# A minibinder against a helical surface of bacterioferritin

The surface covered by the binder is largely helical, with a patch of leucine and methionine, an acidic stretch beside it, and a neighboring helix that ends in a polar loop. It belongs to a bacterioferritin from Planctomycetota, and the binder is an 80-residue helical miniprotein. All structures and effects on binding described here come from computation, not experiment.

Target sequence: MNAASSHTLTESQPIIDQLNEILKHEWTGVQQYSQAAFIVEGLMRELYAPKFQEDADESFGHAKLVGEKIAALGGVPTVLRNEVKQSRDVQELVENALAFESKAVEMYSAAIELAEEHADRSLVIFLEDILAQEQEGVDEYSKLLRQTPAKQGEVETATSRSAAA

Starting binder: MSPARLRRHKKRAAALLRKMIRDLERVLRELGPDPDVEEAIEDAREKLAEAEDEEVDEPIPVDMSAIAAYERAMARLRAR

Structure prediction before any mutation:
């Protein structure tokens, strides 16, 4: 019988690597959402700056949870981040936010599959709680981008270089 | 989104929509009828009703084309 402790590092390395990719993504979110909250201007600022700041705070909360988990598994939590997507245009900031949250859903889903392959049910539960929050972010940003289809479609469809044109 | 965050979002959205309506109504008073401005007002009123409806449990999107219409109207008003 293997000592079966929570520190079977060789068997845990794939999950540690995936959790570190997630942590890197969450560090990116802290900076990306904070920068978005700082830069958004004009009429839309009072609506979106608070939301971006709240989502920066949420990314930091997730980073804390994932970083502690990596350490508990015997890994070294990363201090790295990926490239931060920036824009001064609120439409692009919201689109970038949707893409960020969608990627997070993919990454947490992949980590859950690894945890299931290792029969680690407590890790699955831990990841599923965070995944649910990431999916809420996708849903929220998706809804914020959905406009009256006729008006939105007319503007987008009439743009030159559109394949439909 | 938590109930508290949603309530704050809806309150901010309502304030924004009220300002848009007031400004666009001023454009109509000072520069005369404009179908695009009238449509933007109607759209804003519909979204304001949603923001004030406690049974609506979703974030209130602010239409980017309505923002563009608003900015064009305000530019016309400033240029007079």
């Amino acid at each position: 019988m293997n000592a079966a402790s929570s520190h079977t590092l060789t068997e845990s390395q794939p999950i540690i690597d995936q959790l570190n990719e997630i942590l890197k993504h969450e560090w990116t979110g802290v900076q990306q959402y904070s920068q978005a909250a700082f830069i958004v201007e004009g009429l839309m600022r009072e609506l979106y700056a608070p939301k971006f700041q709240e989502d920066a705070d949420e990314s930091f909360g997730h980073a804390k949870l994932v970083g502690e988990k990596i350490a508990a598994l015997g890994g070294v939590p990363t201090v790295l981040r990926n490239e931060v997507k920036q824009s001064r245009d609120v439409q692009e900031l919201v689109e970038n936010a949707l893409a960020f949250e969608s990627k997070a859903v993919e990454m947490y889903s992949a980590a859950i599959e690894l945890a299931e392959e290792h029969a680690d049910r407590s890790l699955v539960i831990f990841l599923e709680d965070i995944l649910a929050q990431e999916q809420e972010g996708v849903d929220e940003y998706s809804k914020l981008l959905r406009q009256t289809p006729a008006k939105q479609g007319e503007v987008e469809t009439a743009t030159s270089r559109s394949a439909a044109a | 989104m938590s109930p508290a965050r949603l309530r704050r979002h809806k309150k901010r959205a309502a304030a924004l929509l009220r300002k848009m309506i007031r400004d666009l109504e001023r454009v109509l008073r000072e520069l005369g009828p404009d179908p695009d401005v009238e449509e933007a007002i109607e759209d804003a009123r519909e979204k304001l009703a949603e923001a004030e409806d406690e049974e609506v449990d979703e974030p209130i999107p602010v239409d980017m084309s309505a923002i563009a219409a608003y900015e064009r109207a305000m530019a016309r008003l400033r240029a007079r």

## The binder's loop and helices around the hydrophobic patch

The first design carries P61Q, replacing a loop proline that rests on the target's Leu144. The swap is predicted to destabilize the complex and is dropped. Glutamine cannot be placed with confidence, so contacts offer no explanation, although proline may help hold the loop in shape.

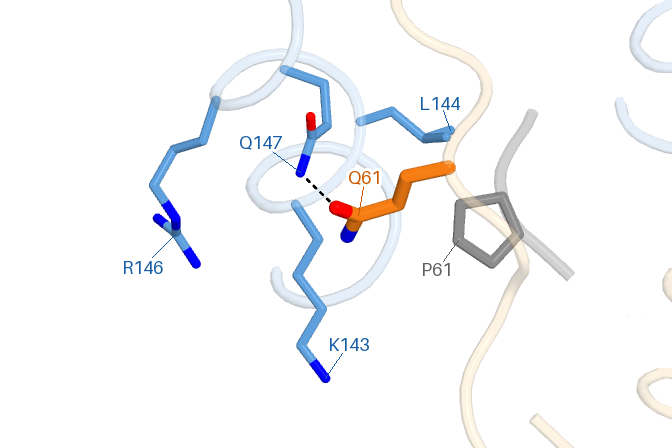
P61Q beside the target's Lys143, Leu144, Arg146 and Gln147, with the old side chain gray, the new one orange and target residues blue. Here and below, any dashes link polar atoms that lie close in one sampled model; some don't hold up in repeat predictions, and the text doesn't count them.

L16V shortens a residue in the first helix that lies against the target's Leu43 and Leu47. It is expected to enhance affinity greatly, making this the best design so far. Valine keeps Leu43 but leaves Leu47, while the binder's Glu58 gains a salt bridge to the target's Arg146 and its Asp63 a hydrogen bond to the backbone of the target's Thr148. A smaller side chain may let the whole binder seat more favorably.

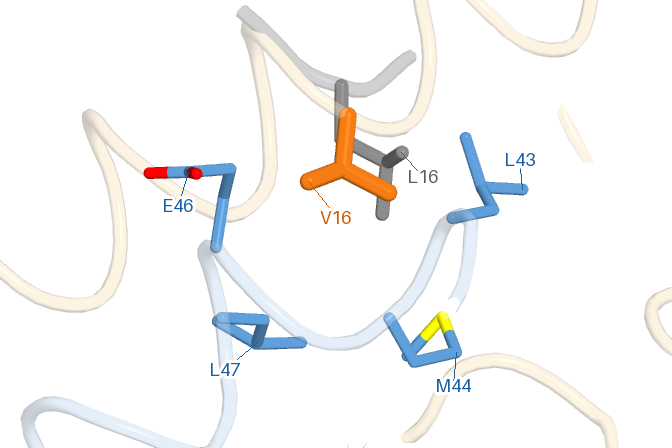
L16V with the target's Leu43, Met44, Glu46 and Leu47.

In the second helix, K47R replaces a lysine that only grazes the target's Thr148. Affinity is expected to fall, so lysine stays. The arginine lies near the target's Arg146, where like charges probably repel.

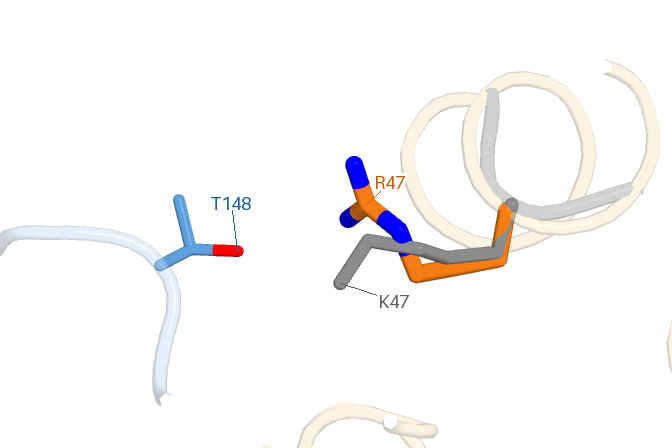
K47R near the target's Thr148.

R5K/R12Q/E58R alters several charged residues. The binder's Arg5 forms salt bridges with the target's Glu54, Asp55 and Glu58; Arg12 lies on Leu47 and Pro50 and pairs with Glu54; and the binder's Glu58 touches Lys143 and pairs with Arg146. The combination is predicted to destabilize the complex severely and is discarded. None of the new side chains has a reliable position. Reversing a charge beside basic target residues could be costly, but no swap is isolated here.

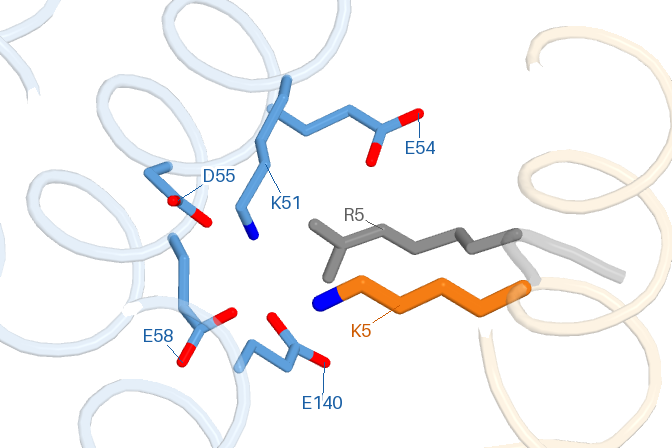
R5K with the target's Lys51, Glu54, Asp55, Glu58 and Glu140.

H9F replaces a histidine that contacts the target's Leu47. Expected affinity is essentially unchanged, and the swap is not adopted. Phenylalanine also reaches the target's Lys51 and Leu144, but the binder's Met1 loses a backbone hydrogen bond to Glu136 and its Pro59 leaves Glu140, so gains and losses may cancel.

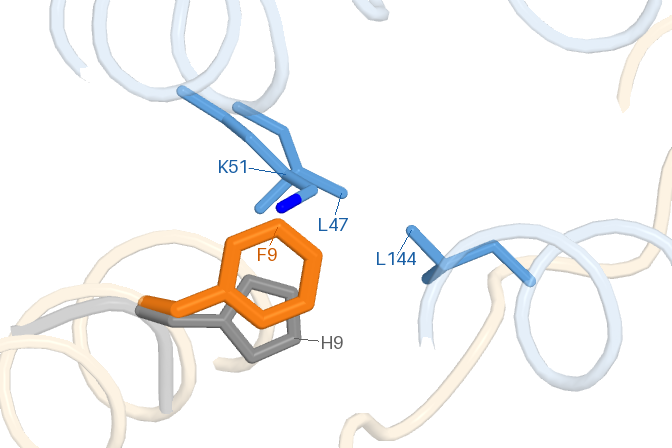
H9F among the target's Leu47, Lys51 and Leu144.

V16M lengthens the valine that sits on the target's Leu43. This is expected to reduce affinity sharply, and valine is retained. Methionine extends to the target's Met44 and Leu47, while the binder's Asp63 loses its hydrogen bonds to Thr148. Both leucine and methionine reach Leu47 and fare much worse than valine, which suggests that extra length here disturbs the fit elsewhere.

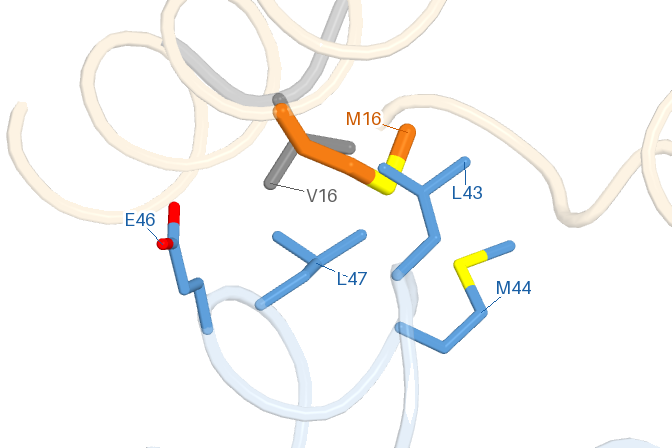
V16M with the target's Leu43, Met44, Glu46 and Leu47.

## The acidic stretch and the target's loop

R5K on its own changes the arginine that pairs with the target's Glu54, Asp55 and Glu58. The design is predicted to destabilize the complex and is set aside. Lysine keeps the bridges to Asp55 and Glu58 but trades Glu54 for Glu140, and the binder's Met1 loses contact with Lys51 and Glu136. Whether these shifts account for the loss is unclear.

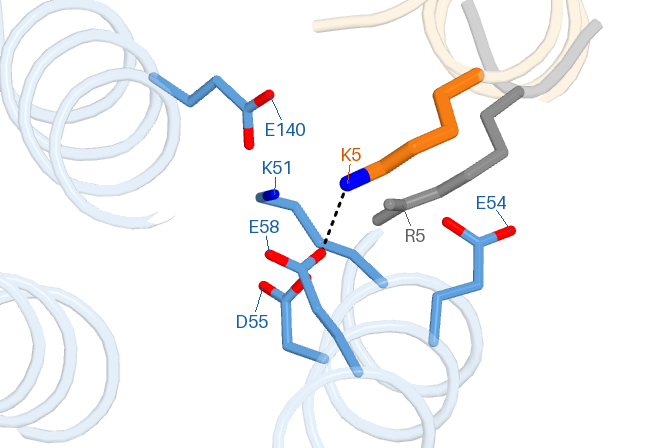
R5K facing the target's Lys51, Glu54, Asp55, Glu58 and Glu140.

In H9F/D63N/M64F, the outgoing His9 touches the target's Leu47, Asp63 touches Gln147 and hydrogen-bonds to Thr148, and Met64 touches Gln91. Together the swaps are expected to enhance affinity, and all pass into the best design so far. Phe9 again spans Leu47, Lys51 and Leu144, and Asn63 keeps only Gln147. Phe64 covers the target's Val90, Gln91 and Val94, and its backbone hydrogen-bonds to Gln147. Since H9F alone is neutral, the gain probably involves the other swaps. An aromatic ring suits the valines, but its contribution cannot be separated.

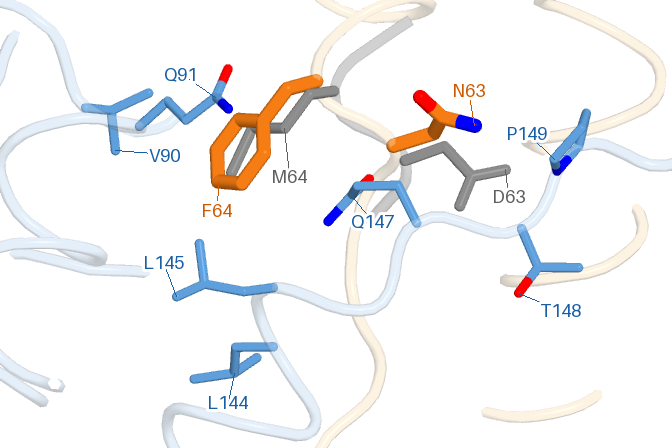
M64F and D63N with the target's Val90, Gln91, Leu144, Leu145, Gln147 and Thr148.

M1N replaces the terminal methionine, which lies against the target's Lys51 and Glu140 and forms a backbone hydrogen bond to the latter. Predicted stability hardly moves, and methionine remains. Asparagine makes no lasting contact, suggesting that this terminus contributes little.

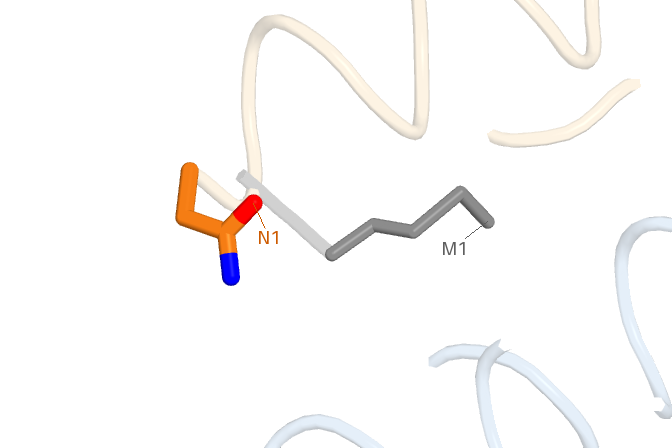
M1N, with the old binder laid onto the new pose and no target residue close enough to draw.

V62T puts a hydroxyl on a loop residue that touches the target's Met44. The swap is predicted to stabilize the complex and joins the best design so far. Threonine rests against the target's Tyr48 and hydrogen-bonds to it, while its backbone bonds to the Leu144 backbone and to Gln147. A polar group on a valine-sized side chain probably anchors the loop, outweighing the backbone hydrogen bonds that the binder's Arg12 loses to Glu46 and Leu47.

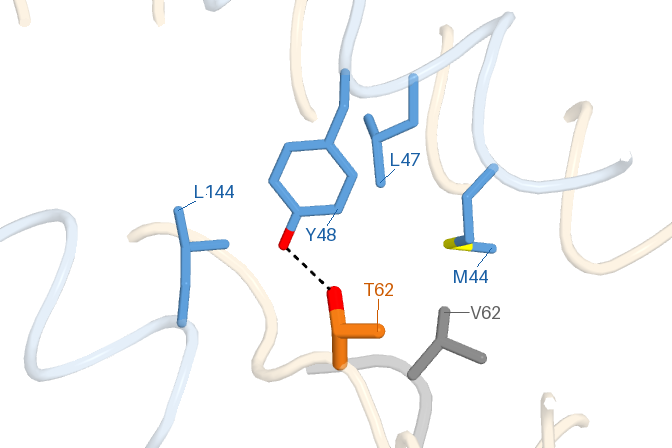
V62T with the target's Met44, Leu47, Tyr48 and Leu144.

R5N/F9M/E46D replaces Arg5, paired with the target's acidic stretch; Phe9, on Leu47, Lys51 and Leu144; and the binder's Glu46, paired with the target's Lys151. No appreciable change in affinity is expected, and the swaps are not kept. Met9 preserves the ring's contacts, whereas Asn5 and Asp46 have no steady partners. New contacts, including a bridge from the binder's Glu58 to the target's Arg146, may compensate. The Arg5 bridges thus seem dispensable in this setting, so the cost of R5K is hard to attribute simply to a lost bridge.

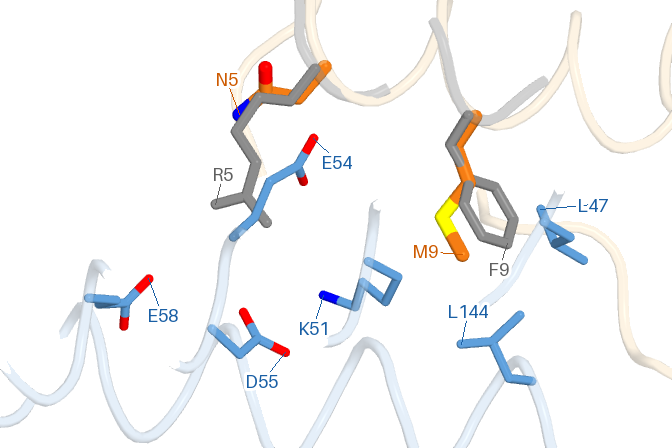
F9M and R5N with the target's Leu47, Lys51, Glu54, Asp55, Glu58 and Leu144.

E58D shortens the binder's loop glutamate, now paired with the target's Lys143. The complex is predicted to be about as stable as before, so glutamate stays. Aspartate keeps the salt bridge, suggesting that either acid can serve.

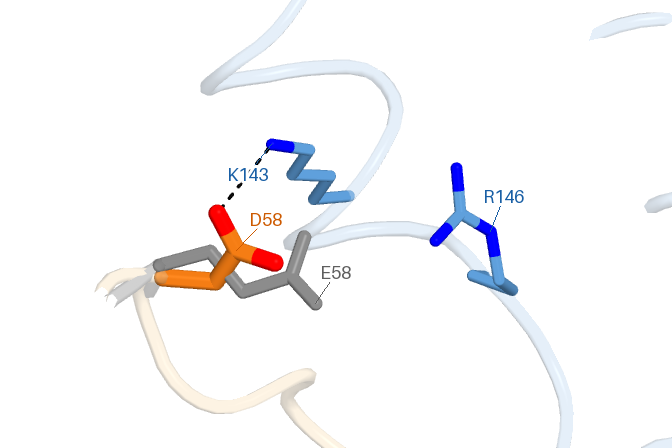
E58D beside the target's Lys143 and Arg146.

## The margins and the Leu43 contact

E71Q neutralizes a residue in the third helix that just brushes the target's Leu43. Expected affinity stays level, and the swap is left out. Glutamine has no persistent contact, consistent with a peripheral position.

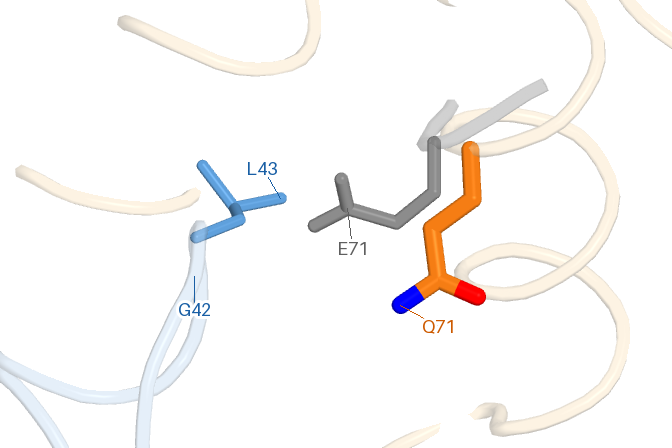
E71Q near the target's Gly42 and Leu43.

A69V enlarges an alanine in the same helix with no steady target partner. It is predicted neither to stabilize nor to destabilize the complex and is not carried forward. Valine also finds no partner, which probably explains the indifference.

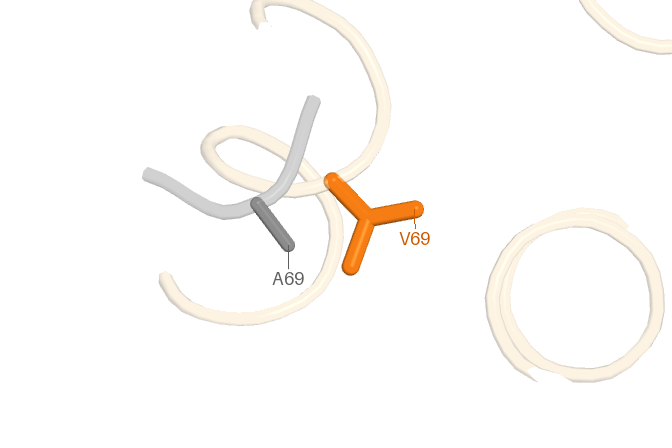
A69V, with no target residue close enough to draw.

K11E/E39D/A66M changes a residue in each helix, none in regular contact with the target. The set is expected to reduce affinity and is rejected. The replacements make no steady contacts either, but the binder's Thr62 no longer rests against the target's Tyr48. The effect may be indirect and cannot be assigned to one swap.

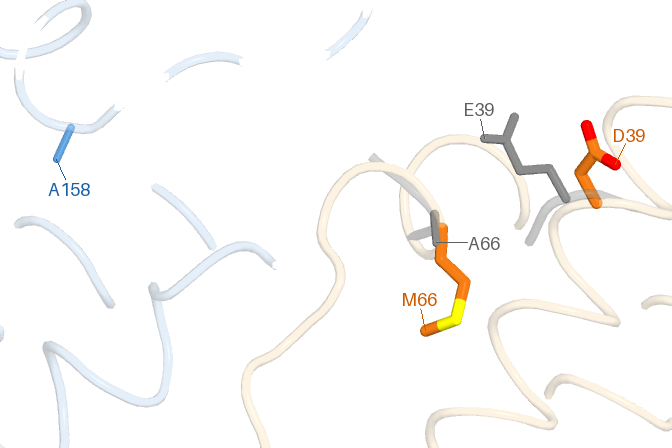
E39D and A66M with the target's Ala158.

K19Y/M20N/P61S replaces Lys19 and Met20, both on the target's Leu43, and Pro61, which skims Lys143, Leu144 and Arg146. A large destabilization of the complex is predicted, and the swaps are dropped. Tyr19 has no stable contact, Asn20 touches Leu43 and hydrogen-bonds to its backbone, and Ser61 meets Leu144. The binder's Val16 shifts from Leu43 to Met44, and its Phe64 leaves Val94. Poorer hydrophobic cover of Leu43 and a looser loop are both plausible causes.

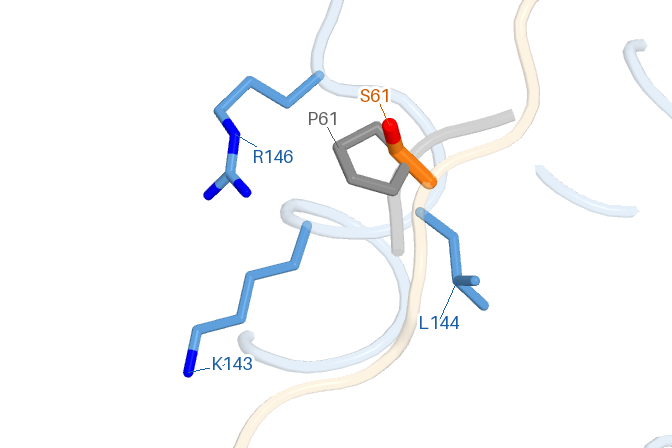
P61S with the target's Lys143, Leu144 and Arg146.

## The interface as a whole

The best design overall carries H9F/L16V/V62T/D63N/M64F. Its interface is modelled with confidence, and it is expected to have much higher affinity than the starting binder.

Final binder: MSPARLRRFKKRAAAVLRKMIRDLERVLRELGPDPDVEEAIEDAREKLAEAEDEEVDEPIPTNFSAIAAYERAMARLRAR

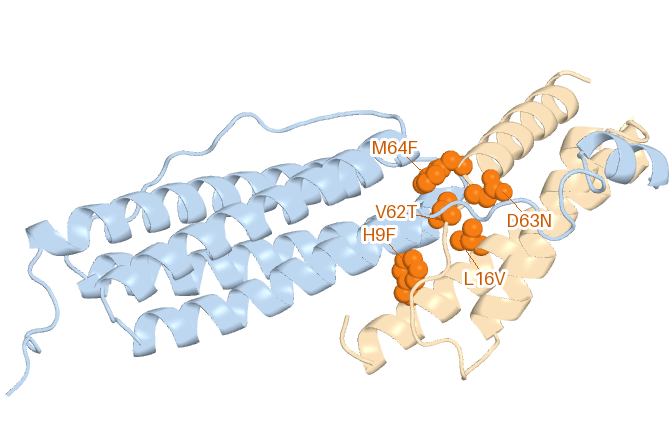
The final complex, with the target pale blue, the binder pale orange and side chains that differ from the start as orange spheres.

The predictions favor compact hydrophobic cover of the target's Leu43, with valine at binder position 16 and Lys19, Met20 and Tyr70 around it. They also favor threonine at 62, hydrogen-bonded to the target's Tyr48. Phenylalanine at 64 over the target's Val90 and Val94, alongside Asn63, is supported only in combination. Position 9 appears to accept either phenylalanine or methionine against the target's Leu47 and Leu144.

Charge complementarity has more qualified support. Either acid at binder position 58 pairs with the target's Lys143, and Arg5 and Arg12 suit the acidic stretch, although Arg5 does not appear indispensable. Positions 1, 69 and 71 are indifferent to the swaps tried. The predictions argue against longer side chains at 16, lysine at 5, arginine at 47 near the target's Arg146, and giving up the loop proline at 61.